The target is the putative pterin-4-alpha-carbinolamine dehydratase of Caulobacter vibrioides.

Target sequence: MSRPRIGAAAAITQLEGWAIAPNHKDAIVKTFRFDDFNQAFGFMTRVALMADKLDHHPEWFNVYNRVEVLLTTHDADGVTDLDLTLAKFMDSAA

Starting antibody Fv, with its heavy chain (HC) and light chain (LC) each numbered sequentially: VH: QVQLVQSGAEVKKPGASVKVSCKAFGYTFINSDIHWVRQAPGQGLEWVGWIDPKKDESNYAQKFQGRVTMTRDTSISTAYMELSRLRSDDTAVYYCARAPPYWTAFDIWGQGTMVTVSS VL: DIQMTQSPSSVSASVGDRVTIACRASESIINRLNWYQQRPGKAPQLLIYAASNLASGVPSRFSGSGSGTDFTLTINSLQPEDFATYYCQQNLTDFFTFGGGTKLEIK

Predicted structure:
């Protein structure tokens, strides 16, 4: 059973620093930057534990101190409350 | 409508400084990085650096380290680039560009600011 | 820094022609390659991001391909408004670099 889509536009009104994904199906995006690779990887590790708990995982890319994140729910073909929950956790862990 | 509007042309002497402004419209200013790119007459594009307007943090191309400062005023949605100790080879059009937080392509560009450095 | 080399530096072609522009990175940039169009006297505009994705509003006669170090921009059925200079740009690292540009002239 898929969760209801809430939409990227609605989701970003409840977040700081997240944007609607340009040129993409309904998704939200944010780039996190850290002092070094150790801090970036530590952030990703903390997020990974929460993602497994939620059974909901980000699409992300890391190079050195930078982590680029895209959140969407494939079953809903767009942004759901799971994406919002994970986004809020990422903000708290950063 | 999303746009970036830059300050007007400047004429400077060698050794002076110039500060170019870039005002954002139609989007939440602090949610995207602002990059600066310059183009000398008849030449290609050269990346100068970027600023994260939320954190007020910047990265500069090595060539400009020590001569460029990027700042912003979030209350007026404006980014600034200041280049000091100007030389004649700093003559160029200076562009600001928005980089959304994913894939970091420059999807919106300012109109450009011509800076002329001459004695 | 990752160096980007474009070829040719200029090309002359006729309306209706197929034009191909190459971009080579000094080391692998995966697909972190963007293309920009700059018409004379205008600011650059985003054409293609992530090597092959057309930006919003870009005509389908434009296409991008490649990965790793070798990338290509193709314009099918060249139109008069395509007279411009084209730049590739890598955004894999935090220190972005542009190719030298390719000026497309209409015969």

Every structure and binding outcome here is a computer prediction, not a measurement.

## HC Trp50 to Glu

Is HC Trp50 to Glu a predicted upgrade over the starting design, our first baseline? No, it's a downgrade. This CDR-H2 tryptophan rests against target Arg33, and with glutamate there the model finds no convincing binding arrangement. An acid could in principle pair with arginine, but the broad aromatic face seems more useful here.

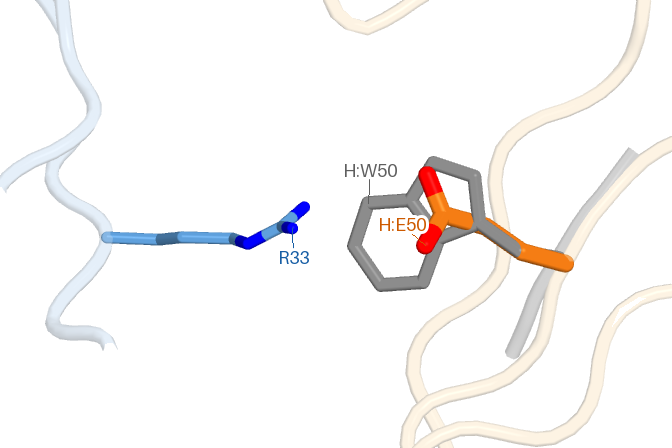
HC Trp50 (gray) to Glu (orange), with target Arg33 in blue. Here and below, any dashes link polar atoms that lie close in one sampled model; only those that persist from model to model count as bonds in the text.

## LC Tyr49 to Thr

A quick check on LC Tyr49 to Thr: predicted gain, loss or wash? A loss. The framework tyrosine lies against target Asn23 and hydrogen bonds to its backbone. Threonine keeps a hydroxyl but is probably too short to do the same, though the mutant's geometry is too uncertain to tell.

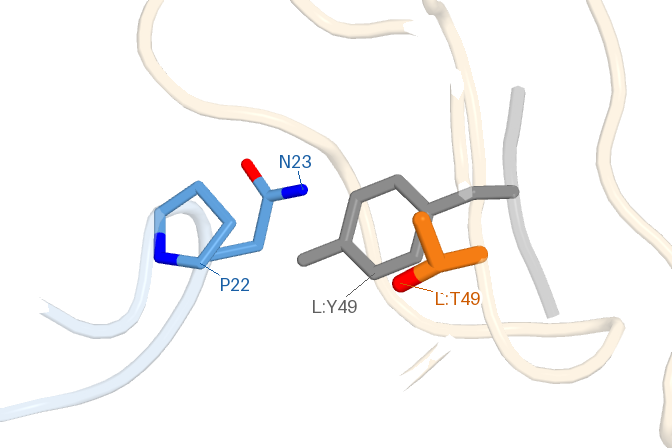
LC Tyr49 to Thr, beside target Pro22 and Asn23.

## HC Thr104 to Asn

Does the HC Thr104 to Asn mutant gain or lose predicted affinity? Neither, so the baseline stays. In CDR-H3, threonine only grazes target Glu68, and asparagine only grazes Arg66 and Glu68. HC Trp103 picks up contacts with target Pro22, His24 and Leu70, and LC Arg32 no longer sits near the like charge of target Arg66, yet these shifts bring no net benefit.

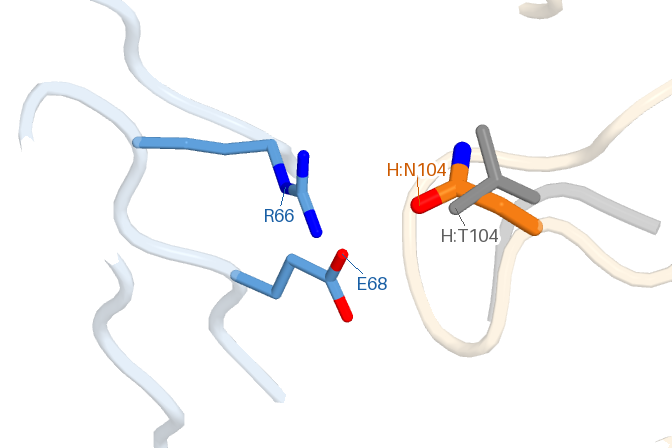
HC Thr104 to Asn, with target Arg66 and Glu68.

## HC Asn31 to Asp

Is HC Asn31 to Asp expected to reinforce the interaction? No, it likely undermines it. The CDR-H1 asparagine sits against Gly17 in a target loop, while the mutant cannot be placed reliably. The two side chains are nearly the same size, which suggests that the trouble is the added charge or the lost hydrogen bond donor.

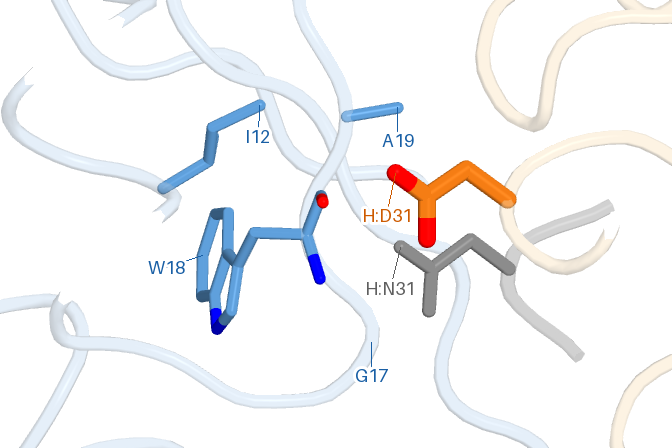
HC Asn31 to Asp, with target Ile12, Gly17, Trp18 and Ala19.

## HC Pro101 to Gln

Is HC Pro101 to Gln enhancing, neutral or detrimental for computed affinity? Detrimental. The proline nestles against target Ala19, Val29 and Lys30, with a backbone hydrogen bond to Thr31. Glutamine leaves the binding mode unresolved. Proline's rigid ring may both fill this spot and hold CDR-H3 in shape along the target strand.

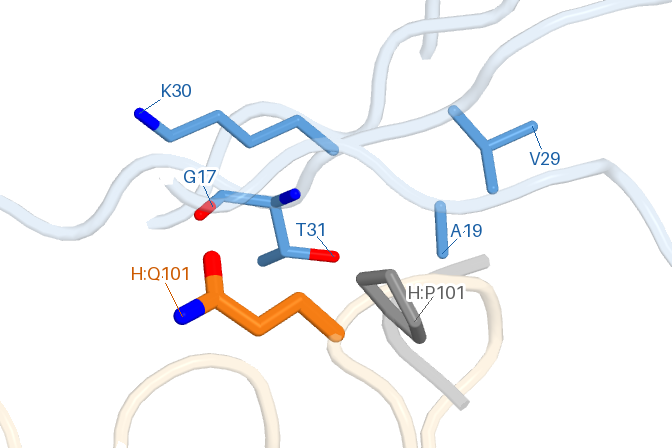
HC Pro101 to Gln, near target Ala19, Val29, Lys30 and Thr31.

## HC Tyr102 to Glu

Does HC Tyr102 to Glu make this a weaker binder in the model? Yes, weaker. This CDR-H3 tyrosine covers target Val29, Glu68, Val69 and Leu70, and the mutant has no dependable fit. A carboxylate is plausibly unwelcome on a mostly nonpolar patch that already holds an acid.

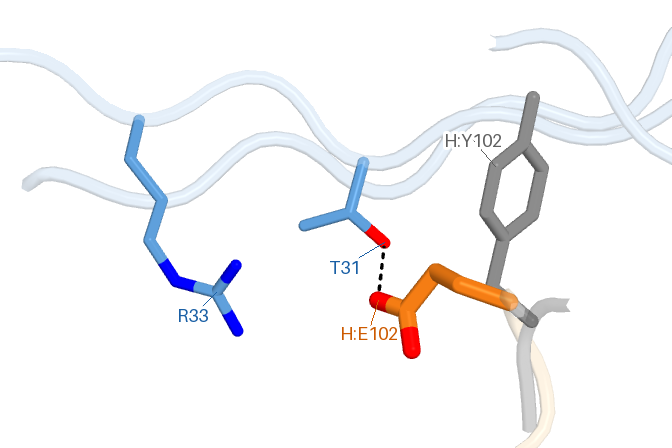
HC Tyr102 to Glu, with the old binder overlaid on the new pose and target Thr31 and Arg33 drawn.

## HC Tyr102 to Leu

Is HC Tyr102 to Leu an upgrade in predicted binding? No, it's a sideways move, and tyrosine stays. Leucine may preserve enough nonpolar contact around target Val29 and Leu70 to stand in for the ring. That reading is tentative, because the model is unsure how this mutant sits.

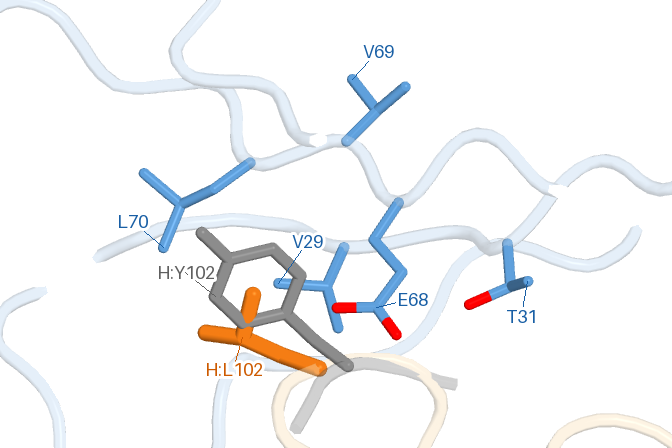
HC Tyr102 to Leu, among target Val29, Thr31, Glu68, Val69 and Leu70.

## HC Trp103 to Lys

What is the forecast for HC Trp103 to Lys: gain, loss or wash? A loss. The CDR-H3 tryptophan only brushes target Glu68 in the baseline, and lysine yields no trustworthy complex. So faint a contact doesn't explain the result, though the large ring may help support the loop.

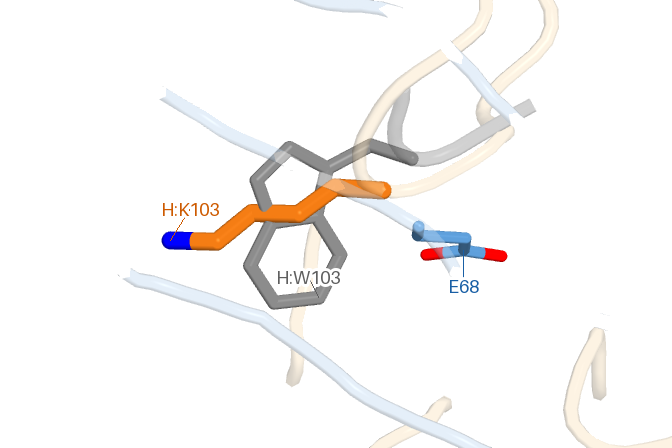
HC Trp103 to Lys, with target Glu68.

## HC Tyr102 to Lys

Does the HC Tyr102 to Lys mutant gain or lose modelled affinity? It loses affinity. Tyrosine's fit over target Val29, Glu68, Val69 and Leu70 gives way to an uncertain placement. With both charges faring worse and leucine holding level, nonpolar character looks like the main requirement at this position.

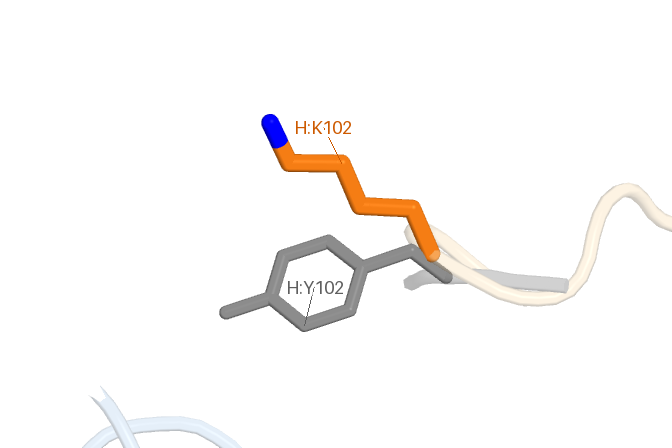
HC Tyr102 to Lys, with the old binder overlaid on the new pose and no target residue near enough to draw.

## HC Lys54 to His

Is HC Lys54 to His predicted to reinforce the interaction? Yes, by a wide margin, and it becomes the baseline. The CDR-H2 lysine forms a salt bridge with target Glu16 but also sits close to target Lys30. Histidine settles against Gly17 instead, while HC Ile30 gains contact with target Glu16 and HC Asn31 with target Trp18. Relief from repulsion and a closer fit to this loop probably outweigh the lost salt bridge.

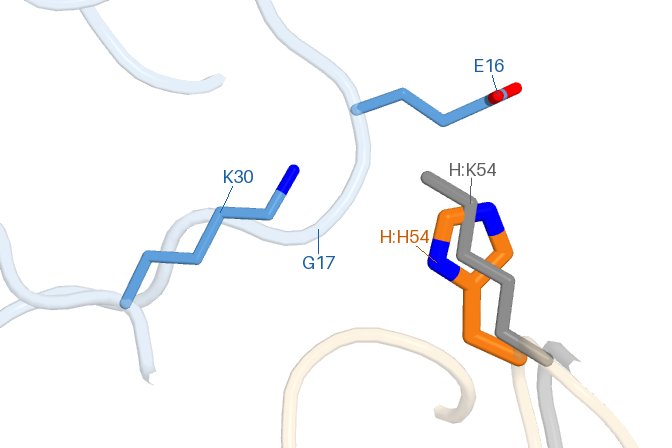
HC Lys54 to His, with target Glu16, Gly17 and Lys30.

## HC Asp107 to Val

How does HC Asp107 to Val rate for predicted affinity: enhancing, neutral or detrimental? Neutral, and it isn't kept. This CDR-H3 position goes from skimming target Pro22 to skimming Asn23. LC Asn91 gains a backbone hydrogen bond to target Arg66, while HC Ile30 loses contact with target Glu16 and HC Pro101 with target Ala19, apparently an even trade.

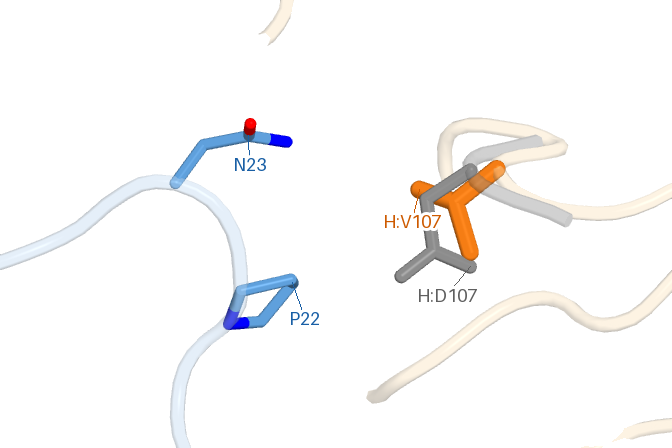
HC Asp107 to Val, near target Pro22 and Asn23.

## HC Thr104 to Leu

Does HC Thr104 to Leu weaken predicted binding? No, it strengthens it, and the change joins the baseline. Where threonine hardly reaches target Glu68, leucine presses against both Arg66 and Glu68. LC Asn91 adds a backbone hydrogen bond to target Arg66 and LC Leu92 meets target Val63, although HC Tyr102 loses a backbone hydrogen bond to target Thr31. Charged side chains have nonpolar stems, which leucine probably covers better than threonine or asparagine can.

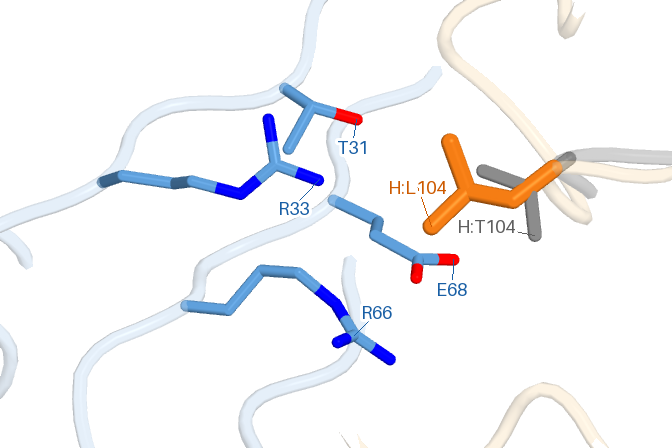
HC Thr104 to Leu, with target Thr31, Arg33, Arg66 and Glu68.

## HC His54 to Asn

Is HC His54 to Asn a computed upgrade over the baseline? No, it's probably a downgrade. Histidine now leans on target Glu16, whereas asparagine makes only glancing contact with Glu16 and Gly17. HC Asn31 also loses touch with target Ala19 and HC Pro100 with target Pro22, and LC Tyr49 drops its hydrogen bond to target Asn23. The ring may therefore contribute something beyond avoiding lysine's charge.

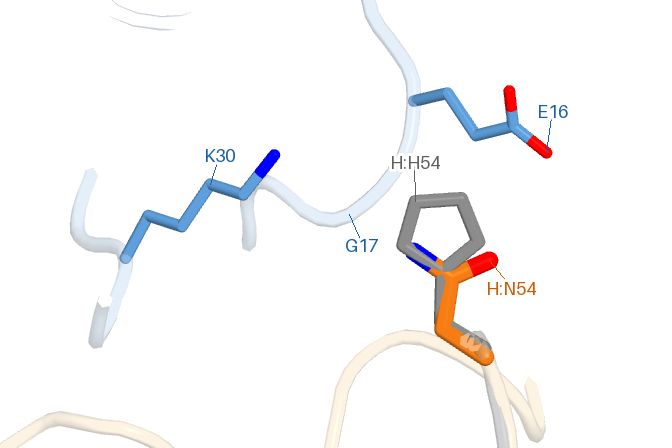
HC His54 to Asn, beside target Glu16, Gly17 and Lys30.

## LC Phe96 to Trp

Does LC Phe96 to Trp come out as a predicted gain, loss or wash? A loss. The CDR-L3 phenylalanine has no consistent contact with the target. Tryptophan just reaches target Arg33, and HC Trp103 gains a backbone hydrogen bond to target Glu68. These contacts don't account for the loss; one possibility is crowding where the two antibody chains meet.

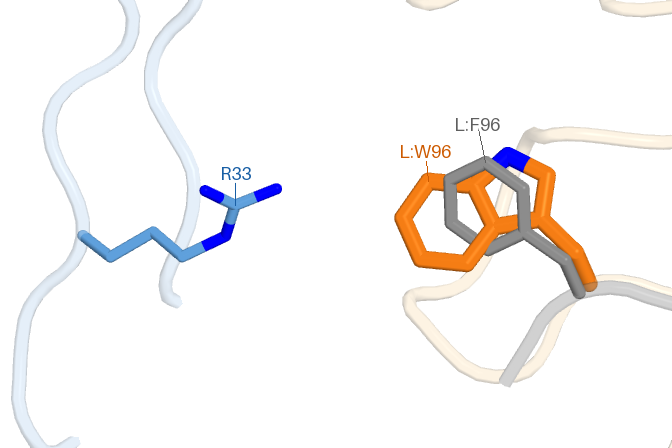
LC Phe96 to Trp, with target Arg33.

## LC Leu92 to Gln

Is the LC Leu92 to Gln mutant expected to gain or lose affinity? It loses a great deal in the model. The CDR-L3 leucine lies against target Phe61 and Val63. Glutamine keeps the Val63 contact and the backbone hydrogen bond to Arg66 but lets go of Phe61, and that lost hydrophobic contact is the likeliest cause. Elsewhere, HC Trp103 gains a backbone hydrogen bond to target Glu68, and HC Asn31 loses its bond to the backbone of target Gly17.

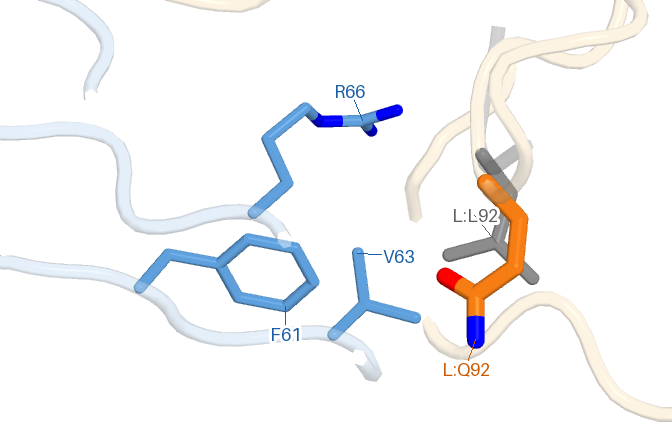
LC Leu92 to Gln, with target Phe61, Val63 and Arg66.

## HC Asp33 to Glu

Is HC Asp33 to Glu likely to reinforce the modelled interaction? Yes, and it is carried forward. Either acid at this CDR-H1 position forms a salt bridge with target Arg33, so glutamate's extra reach may simply let the interface settle better. HC His54 adds contact with target Gly17, LC Asp94 closes in on target Arg33, and HC Tyr102 regains its backbone hydrogen bond to target Thr31. HC Leu104 gives up its contact with target Glu68.

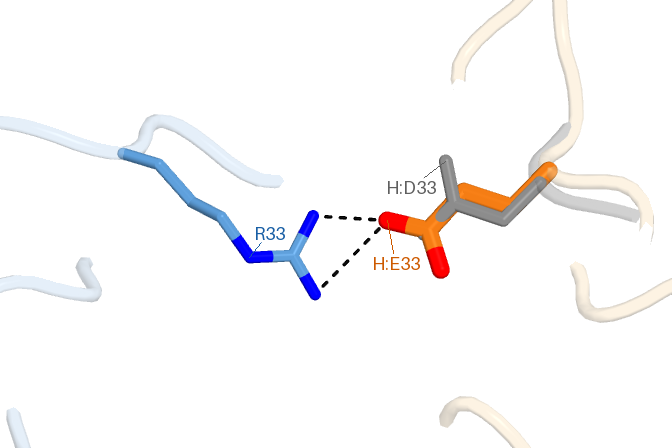
HC Asp33 to Glu, beside target Arg33.

## HC Leu104 to Met

Does HC Leu104 to Met make for weaker predicted binding? Yes, weaker, so leucine stays. Leucine rests on target Arg66, while methionine only brushes Thr31, Arg33 and Glu68. HC Ile30 loses contact with target Glu16, and HC His54 loses both its hydrogen bond to that residue and its contact with Gly17. Both side chains are nonpolar, so leucine's branched shape appears to matter.

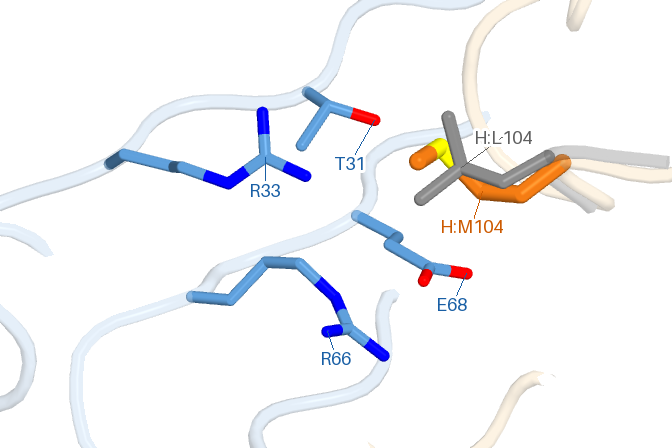
HC Leu104 to Met, among target Thr31, Arg33, Arg66 and Glu68.

## What the predictions favor

The best design of the series combines HC Lys54 to His, HC Thr104 to Leu and HC Asp33 to Glu. Its predicted binding is far better than the starting design's, with moderate confidence in the modelled interface.

Final sequence: VH: QVQLVQSGAEVKKPGASVKVSCKAFGYTFINSEIHWVRQAPGQGLEWVGWIDPHKDESNYAQKFQGRVTMTRDTSISTAYMELSRLRSDDTAVYYCARAPPYWLAFDIWGQGTMVTVSS VL: DIQMTQSPSSVSASVGDRVTIACRASESIINRLNWYQQRPGKAPQLLIYAASNLASGVPSRFSGSGSGTDFTLTINSLQPEDFATYYCQQNLTDFFTFGGGTKLEIK

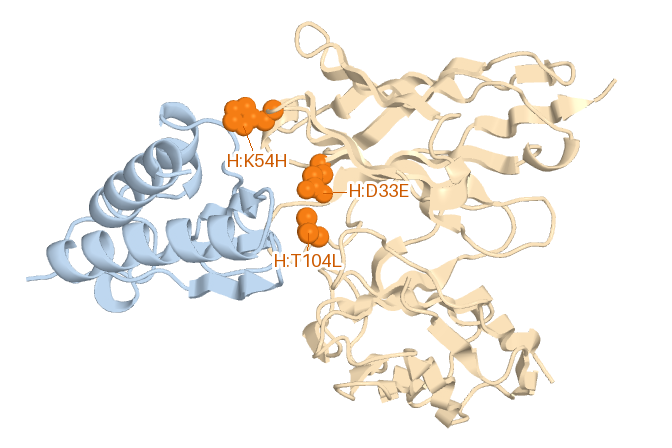
The final complex, with the target in pale blue, the binder in pale orange and the side chains that differ from the start as orange spheres.

Against the target's strands, the predictions favor well-fitted nonpolar side chains: proline at HC 101, tyrosine at HC 102 (where leucine does about as well), leucine at HC 104 against target Arg66, and leucine at LC 92 against target Phe61 and Val63. Charge pairing accompanies this packing. HC Glu33 and LC Asp94 engage target Arg33 alongside the ring of HC Trp50, LC Asp94 also pairs with target Arg66, and LC Arg32 pairs with target Glu68.

Along the target's loop from Glu16 to His24, the preference is for rings and neutral polar groups. HC His54 and HC Asn31 cover the stretch around Gly17, while HC Trp103 and LC Tyr49 cover Pro22 to His24.

The predictions argue against charged replacements at HC 31, 50, 102 and 103, lysine at HC 54, glutamine at HC 101 or LC 92, methionine at HC 104 and a larger ring at LC 96. A nearby opposite charge on the target is, in these models, a poor reason to give up a side chain that already fits.